The target was tRNA pseudouridine synthase A from Cytophagales.

Target sequence: MRYFLDISYNGTNYHGWQIQPNAHTVQAEIQSALSKMLRAETAIVGSGRTDTGVHAKKQVAHFDVVQSWEPSQLTYKLNAILPNDVVINKVHLVKDDAHARFDAVERGYEYFLRMERSPFGLQESLYVPYKLDVELMNQAASKLIGKQDFESFSRVKTEVNNFICDLRKAEFIWRGDLLVFEVKADRFLRGMIRALVGTLIDVGRGKLTPEDFVNIINAKDRKAAGKAAAPHGLFLTQVDYPEDIYLDFGEGKR

Starting minibinder: MSEEVRRLEAEIAAVKREIGAVFRRVKAIGEDDAEGLFFQLIDLYKELRRLRRELKAAEERES

Modelled complex:
Amino acid sequence: MRYFLDISYNGTNYHGWQIQPNAHTVQAEIQSALSKMLRAETAIVGSGRTDTGVHAKKQVAHFDVVQSWEPSQLTYKLNAILPNDVVINKVHLVKDDAHARFDAVERGYEYFLRMERSPFGLQESLYVPYKLDVELMNQAASKLIGKQDFESFSRVKTEVNNFICDLRKAEFIWRGDLLVFEVKADRFLRGMIRALVGTLIDVGRGKLTPEDFVNIINAKDRKAAGKAAAPHGLFLTQVDYPEDIYLDFGEGKR
Amino acid sequence: MSEEVRRLEAEIAAVKREIGAVFRRVKAIGEDDAEGLFFQLIDLYKELRRLRRELKAAEERES
């Protein structure tokens, strides 16, 4: 039987999502808790990697288990074991070939900028100690919409035609004293959003015009883009799947 | 079972088989070197979703 986990985490004390040698990771914490609860070595597969210090309001992972489990019981039991900075929001029974990474149809992120100095929320926003022209930033961000080659914002090299992303939302909005970059796409490249935010900050500072930003996109070269923004302002907020992967938990009285 | 349902089931089985073959190649070369294979997997899962929707619609027409 296959289940999807809907997961929130504060990334501050983790070296990212992905298990790696000699590092404390979110995937490792969840795998450990799940293996203890199921009394069997149980791997999970995430919808994507998040960098050291990046947060998630909604990360999705799948795992396989032989025994049928009621989803709310799994949620309760996992949360009883997990540390307080990792939370299972919900569990879904899914088709046995549903894949947390490859069945995702849309991902959304939010990047939090703080324009006023504050002693609060230090690990969940980036403080910007200078004025930003948000109107110019949004003029530039509007050029991201649509199906385009985003090689200029990719941390990793890929094969030909592997840099195409379909960006569906890209905009800065105010939420109180926080300036939030909201971005949605079918997929994102490794390091892409932090590179986008770093480059759009250069637009907001007046270092780049919106036309310069378009030229950076067209350069298809990571070196043309700005320095990546810090990880602690970034939240994975949305991972969506086709409705046909979800199964109703069986009637069988338990 | 209609010819359409049988055809769609056969196409789904073929896509699942190809997915398995790509995952075996990922295991052989390692995940860090497999980025191009992951893009192939994305396309195969899109095709699998399309075929499942068509199968569901075909089954509903026959029920």

All structures and effects on binding described here came from computation, not measurement.

## Mutant 1: positions 23 and 39

The binder replacements Phe23Asn and Phe39Arg were expected to give a weaker binder than the parent, here the starting design. Phe23, in helix 1, had rested against target His99 and Phe102, and Phe39, in helix 2, against target Asn162 and Arg187. The mutant could not be placed reliably on the target, but it probably lost aromatic packing and may have brought two positive charges together.

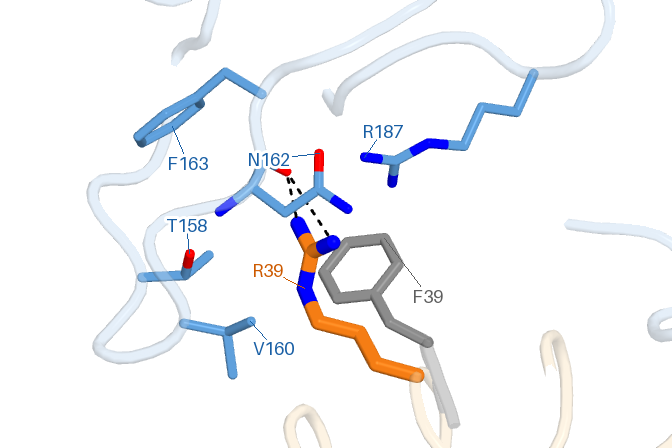
Phe39Arg near target Asn162 and Arg187, with the old side chain in gray, the new one in orange and target residues in blue. Each close-up shows one of several predicted models, with close polar atoms joined by dashes; the text counts only contacts that most of the models share.

## Mutant 2: positions 36 and 45

With Gly36Tyr and Tyr45Asn, a much weaker binder was expected. Gly36 had made no consistent contact, whereas Tyr45 had lain against target His99, Phe102 and Asp103. No dependable complex emerged. Asparagine may have been too small to cover that patch, although added bulk at position 36 could also have mattered.

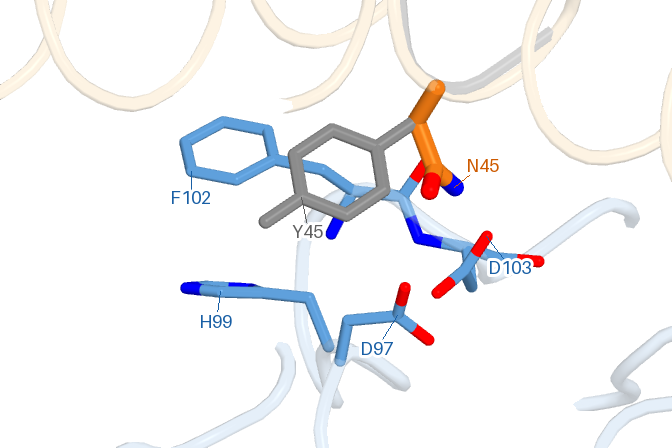
Tyr45Asn, overlaid on the parent's pose, beside target His99, Phe102 and Asp103.

## Mutant 3: positions 48 and 49

The mutant carrying Leu48Ser and Arg49Leu was expected to be a far weaker binder. Leu48 had only grazed target Asp97, but binder Arg49 had formed a salt bridge with target Asp103, hydrogen-bonded to its backbone and leaned on target Pro242. The new arrangement was uncertain, but leucine could supply neither polar interaction, a plausible cost.

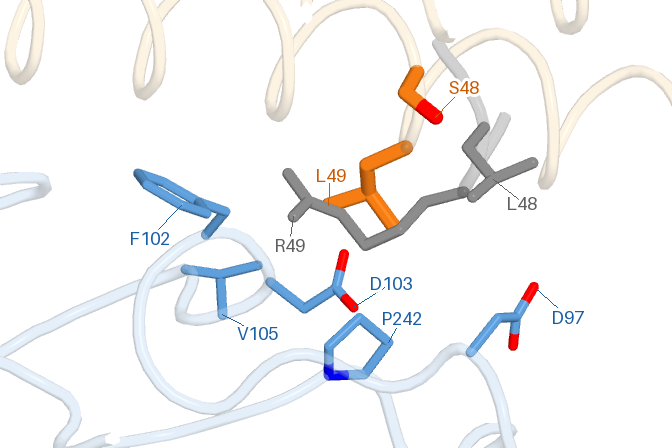
Arg49Leu and Leu48Ser with target Asp97, Asp103 and Pro242.

## Mutant 4: positions 41 and 49

Leu41Met and Arg49Lys together were predicted to make a weaker binder. Leu41 had packed against target Phe102, and the mutant's own contacts could not be established. Lysine kept the positive charge at position 49, so the loss might have reflected its shorter reach toward target Asp103, the flexibility of methionine, or both.

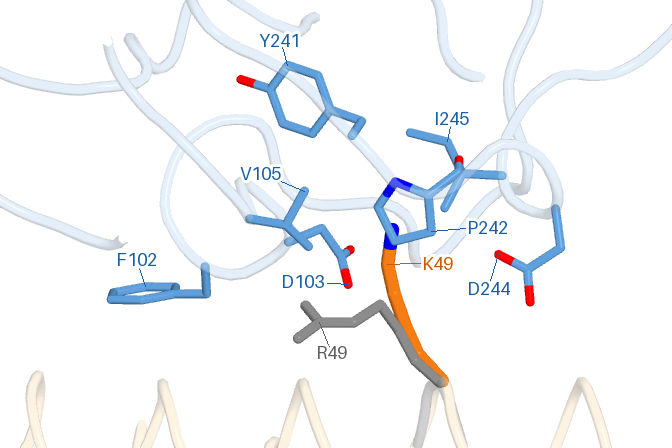
Arg49Lys, superimposed on the parent's pose, near target Asp103 and Pro242.

## Mutant 5: positions 36 and 45

Pairing Gly36His with Tyr45Asn gave what was expected to be a much weaker binder. As in mutant 2, the ring covering target His99 and Phe102 was removed, and no reliable complex resulted. Both mutants also enlarged Gly36, so neither isolated the tyrosine's contribution.

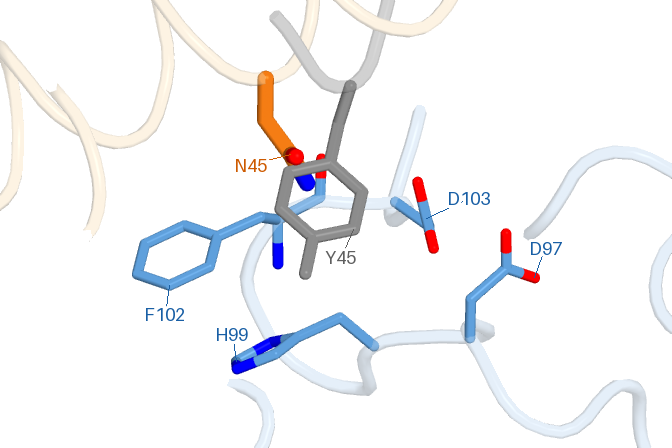
Tyr45Asn with target Asp97, His99, Phe102 and Asp103.

## Mutant 6: positions 45 and 49

After Tyr45Leu and Arg49Tyr, the design was expected to be a far weaker binder. Both original residues had contacted target Asp103. The new geometry was unresolved, but leucine lacked a flat face for packing, and tyrosine at position 49 could not restore the salt bridge.

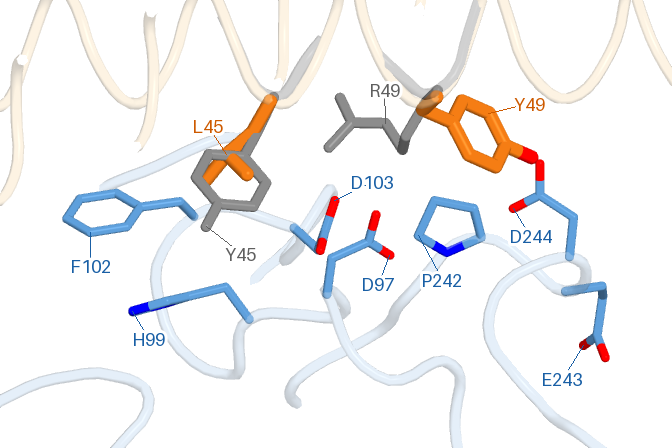
Arg49Tyr and Tyr45Leu, laid onto the parent's pose, near target His99, Phe102, Asp103 and Pro242.

## Mutant 7: positions 35 and 45

Glu35His with Tyr45Ile was predicted to yield a much weaker binder. Glu35 had rested on target Thr158, and the mutant had no trustworthy placement. Like mutant 6, it suggested that hydrophobicity alone was insufficient at position 45, although the accompanying replacement again clouded the comparison.

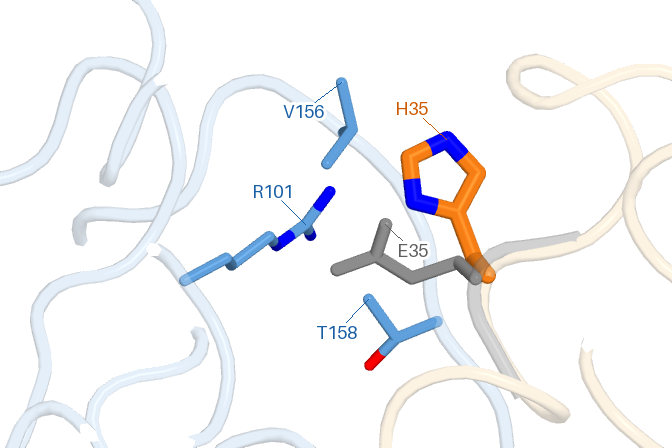
Glu35His, overlaid on the parent's pose, with target Arg101, Val156 and Thr158.

## Mutant 8: positions 38 and 49

From Phe38Glu and Arg49Ile, a weaker binder was expected. Phe38 had packed against target Arg101 and Phe102. Glutamate might in principle have paired with that arginine, but no reliable structure supported this. Losing both the ring and the salt bridge to target Asp103 probably outweighed any gain.

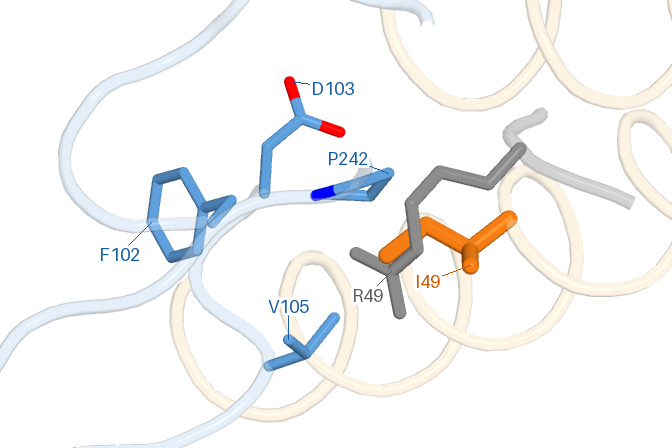
Arg49Ile beside target Phe102, Asp103, Val105 and Pro242.

## Mutant 9: positions 38 and 52

The mutant carrying Phe38His and Arg52Glu was expected to be a far stronger binder, and it became the parent. His38 retained the packing against target Arg101 and Phe102 and added a hydrogen bond to Arg101. Arg52 had paired with target Asp97 while sitting near the like charge of target Lys95. Glu52 reversed this arrangement, pairing with Lys95 while lying near Asp97.

Elsewhere, binder Arg53 gained packing and a salt bridge with target Asp244, while Phe23 lost contact with target His99 and Glu31 lost its salt bridge to target Arg49. A better overall match of charges may have explained the gain, but this mutant could not separate the two replacements.

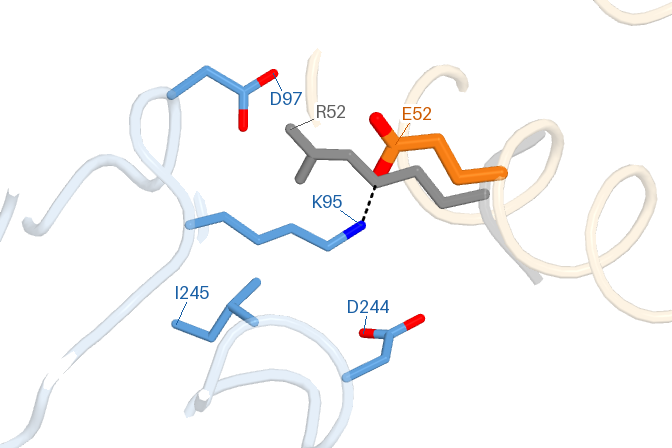
Arg52Glu with target Lys95, Asp97, Asp244 and Ile245.

## Mutant 10: positions 16 and 36

Introducing Lys16Asp and Gly36Thr into the new parent was expected to give a much weaker binder. Lys16 had lightly touched target Asp97, and Gly36 had brushed target Val160 and Asn162. With no dependable model of the complex, repulsion between the aspartates and crowding by threonine remained only possibilities.

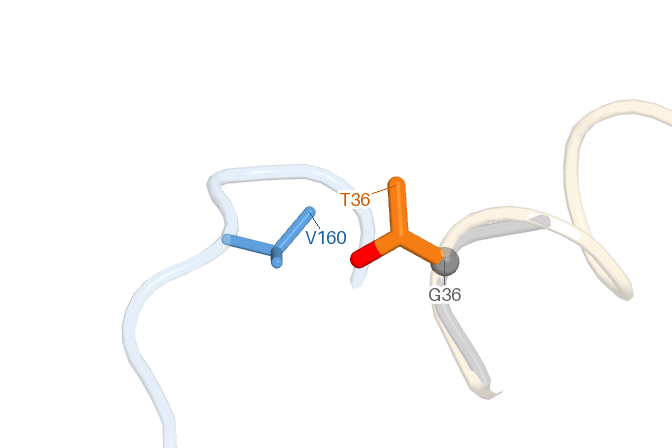
Gly36Thr, superimposed on the parent's pose, next to target Val160.

## Mutant 11: positions 31 and 38

Glu31Asp and the reversion His38Phe left the expected binding about unchanged, and the parent was kept. Glu31 had grazed target Arg49 and Arg101, whereas Asp31 grazed only the former. Phe38 preserved the ring packing but lost the hydrogen bond to target Arg101. That bond therefore seemed dispensable, pointing to Glu52 as the larger contributor in mutant 9, provided Asp31 had not masked a loss.

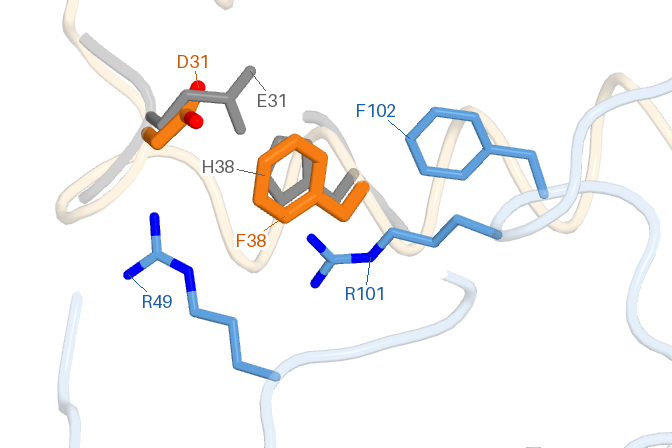
His38Phe and Glu31Asp with target Arg49, Arg101 and Phe102.

## Mutant 12: positions 16 and 41

With Lys16Leu and Leu41Met, the prediction was a weaker binder. Leu16 gave up the light contact with target Asp97, while Met41 still packed against target Phe102. These small differences did not clearly explain the result, although lost charge attraction or a poorer fit of methionine, also present in mutant 4, could have contributed.

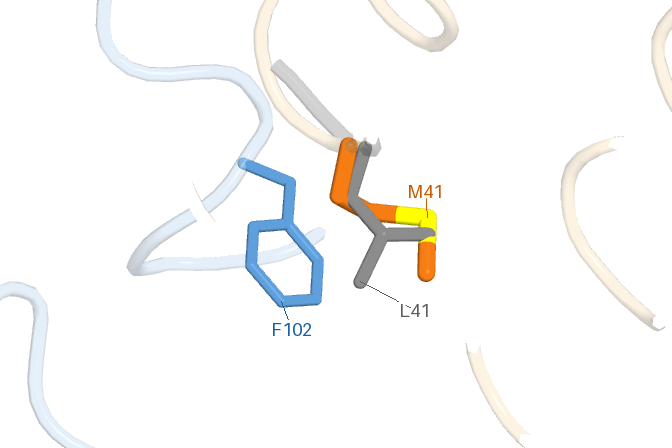
Leu41Met beside target Phe102.

## Mutant 13: positions 31 and 49

Glu31Trp combined with Arg49Lys was expected to make a far weaker binder. In this parent, binder Arg49 lay near the like charge of target Lys95, yet formed salt bridges with target Asp97 and Asp103, hydrogen-bonded to the Asp97 backbone and touched target Ile245. The mutant's placement was uncertain. Lysine may have failed to sustain this network, and tryptophan also removed a negative charge near two target arginines.

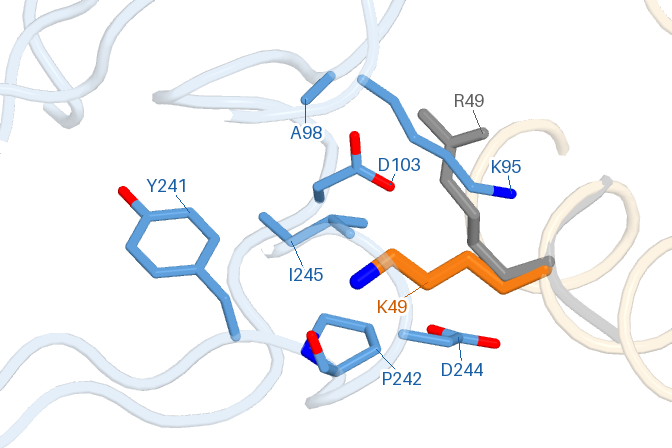
Arg49Lys, laid onto the parent's pose, near target Lys95, Asp103 and Ile245.

## Mutant 14: positions 33 and 42

Asp33Asn and Ile42Gln produced what was expected to be a stronger binder, and both were carried forward. Position 33 had no consistent target contact before or after. Ile42 had packed against target Phe102, whereas Gln42 hydrogen-bonded to target Arg187 and the backbone of target Ala104 and Asp186. An amide, able to donate and accept hydrogen bonds, plausibly suited this polar site, although removing the charge at position 33 may also have helped.

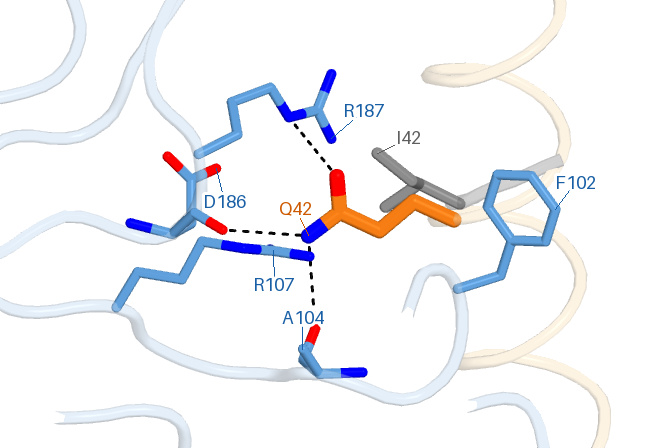
Ile42Gln among target Phe102, Ala104, Asp186 and Arg187.

## Mutant 15: positions 48 and 49

With Leu48Asn and Arg49Lys, a much weaker binder was expected. Leu48 had only skimmed target Asp97, while binder Arg49 had still bridged target Asp97 and Asp103. No reliable complex was obtained. Every mutant with lysine here had fared poorly, suggesting a need for arginine's broad guanidinium group, although lysine was never tested alone.

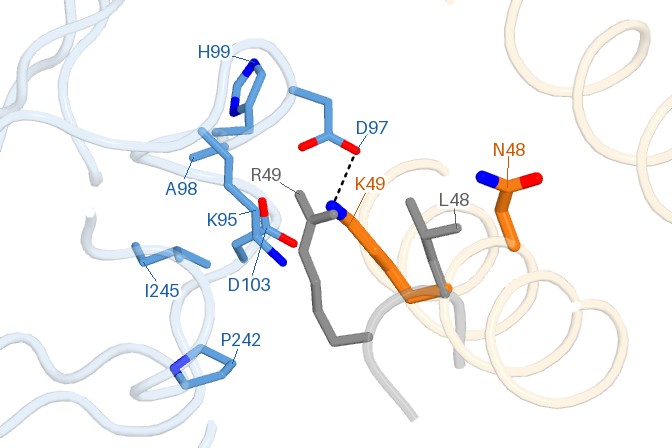
Arg49Lys and Leu48Asn near target Lys95, Asp97, Asp103 and Ile245.

## What the predictions favored

The best design was mutant 14, which carried Asp33Asn, Phe38His, Ile42Gln and Arg52Glu. It was expected to be a far stronger binder than the starting design, and its interface was modelled with confidence.

Final sequence: MSEEVRRLEAEIAAVKREIGAVFRRVKAIGEDNAEGLHFQLQDLYKELRRLERELKAAEERES

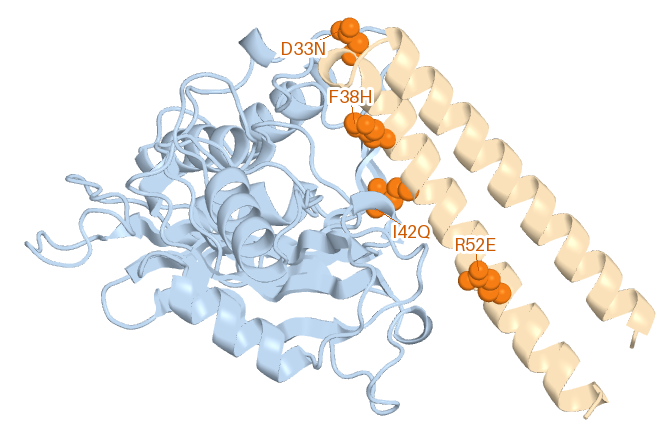
The final complex, with the target in pale blue, the binder in pale orange and side chains differing from the start as orange spheres.

The predictions favored an interface carried mainly by helix 2. Binder Phe23, Leu41, Tyr45 and a ring at position 38, either histidine or phenylalanine, gathered around target Phe102, while Phe39 covered target Asn162, Arg187 and Leu189. Around this packing, the preferred side chains were polar: glutamine at 42 for backbone hydrogen bonds, arginine at 49 for target Asp97 and Asp103, and glutamate at 52 for target Lys95. Binder Asp32, Asp43 and Arg53 added salt bridges to target Arg49, Arg187 and Asp244, respectively.

Because replacements came in pairs, the clearest warnings were the repeated ones: the predictions disfavored replacing binder Tyr45, exchanging binder Arg49 even for lysine, enlarging Gly36, removing Lys16 and putting methionine at position 41.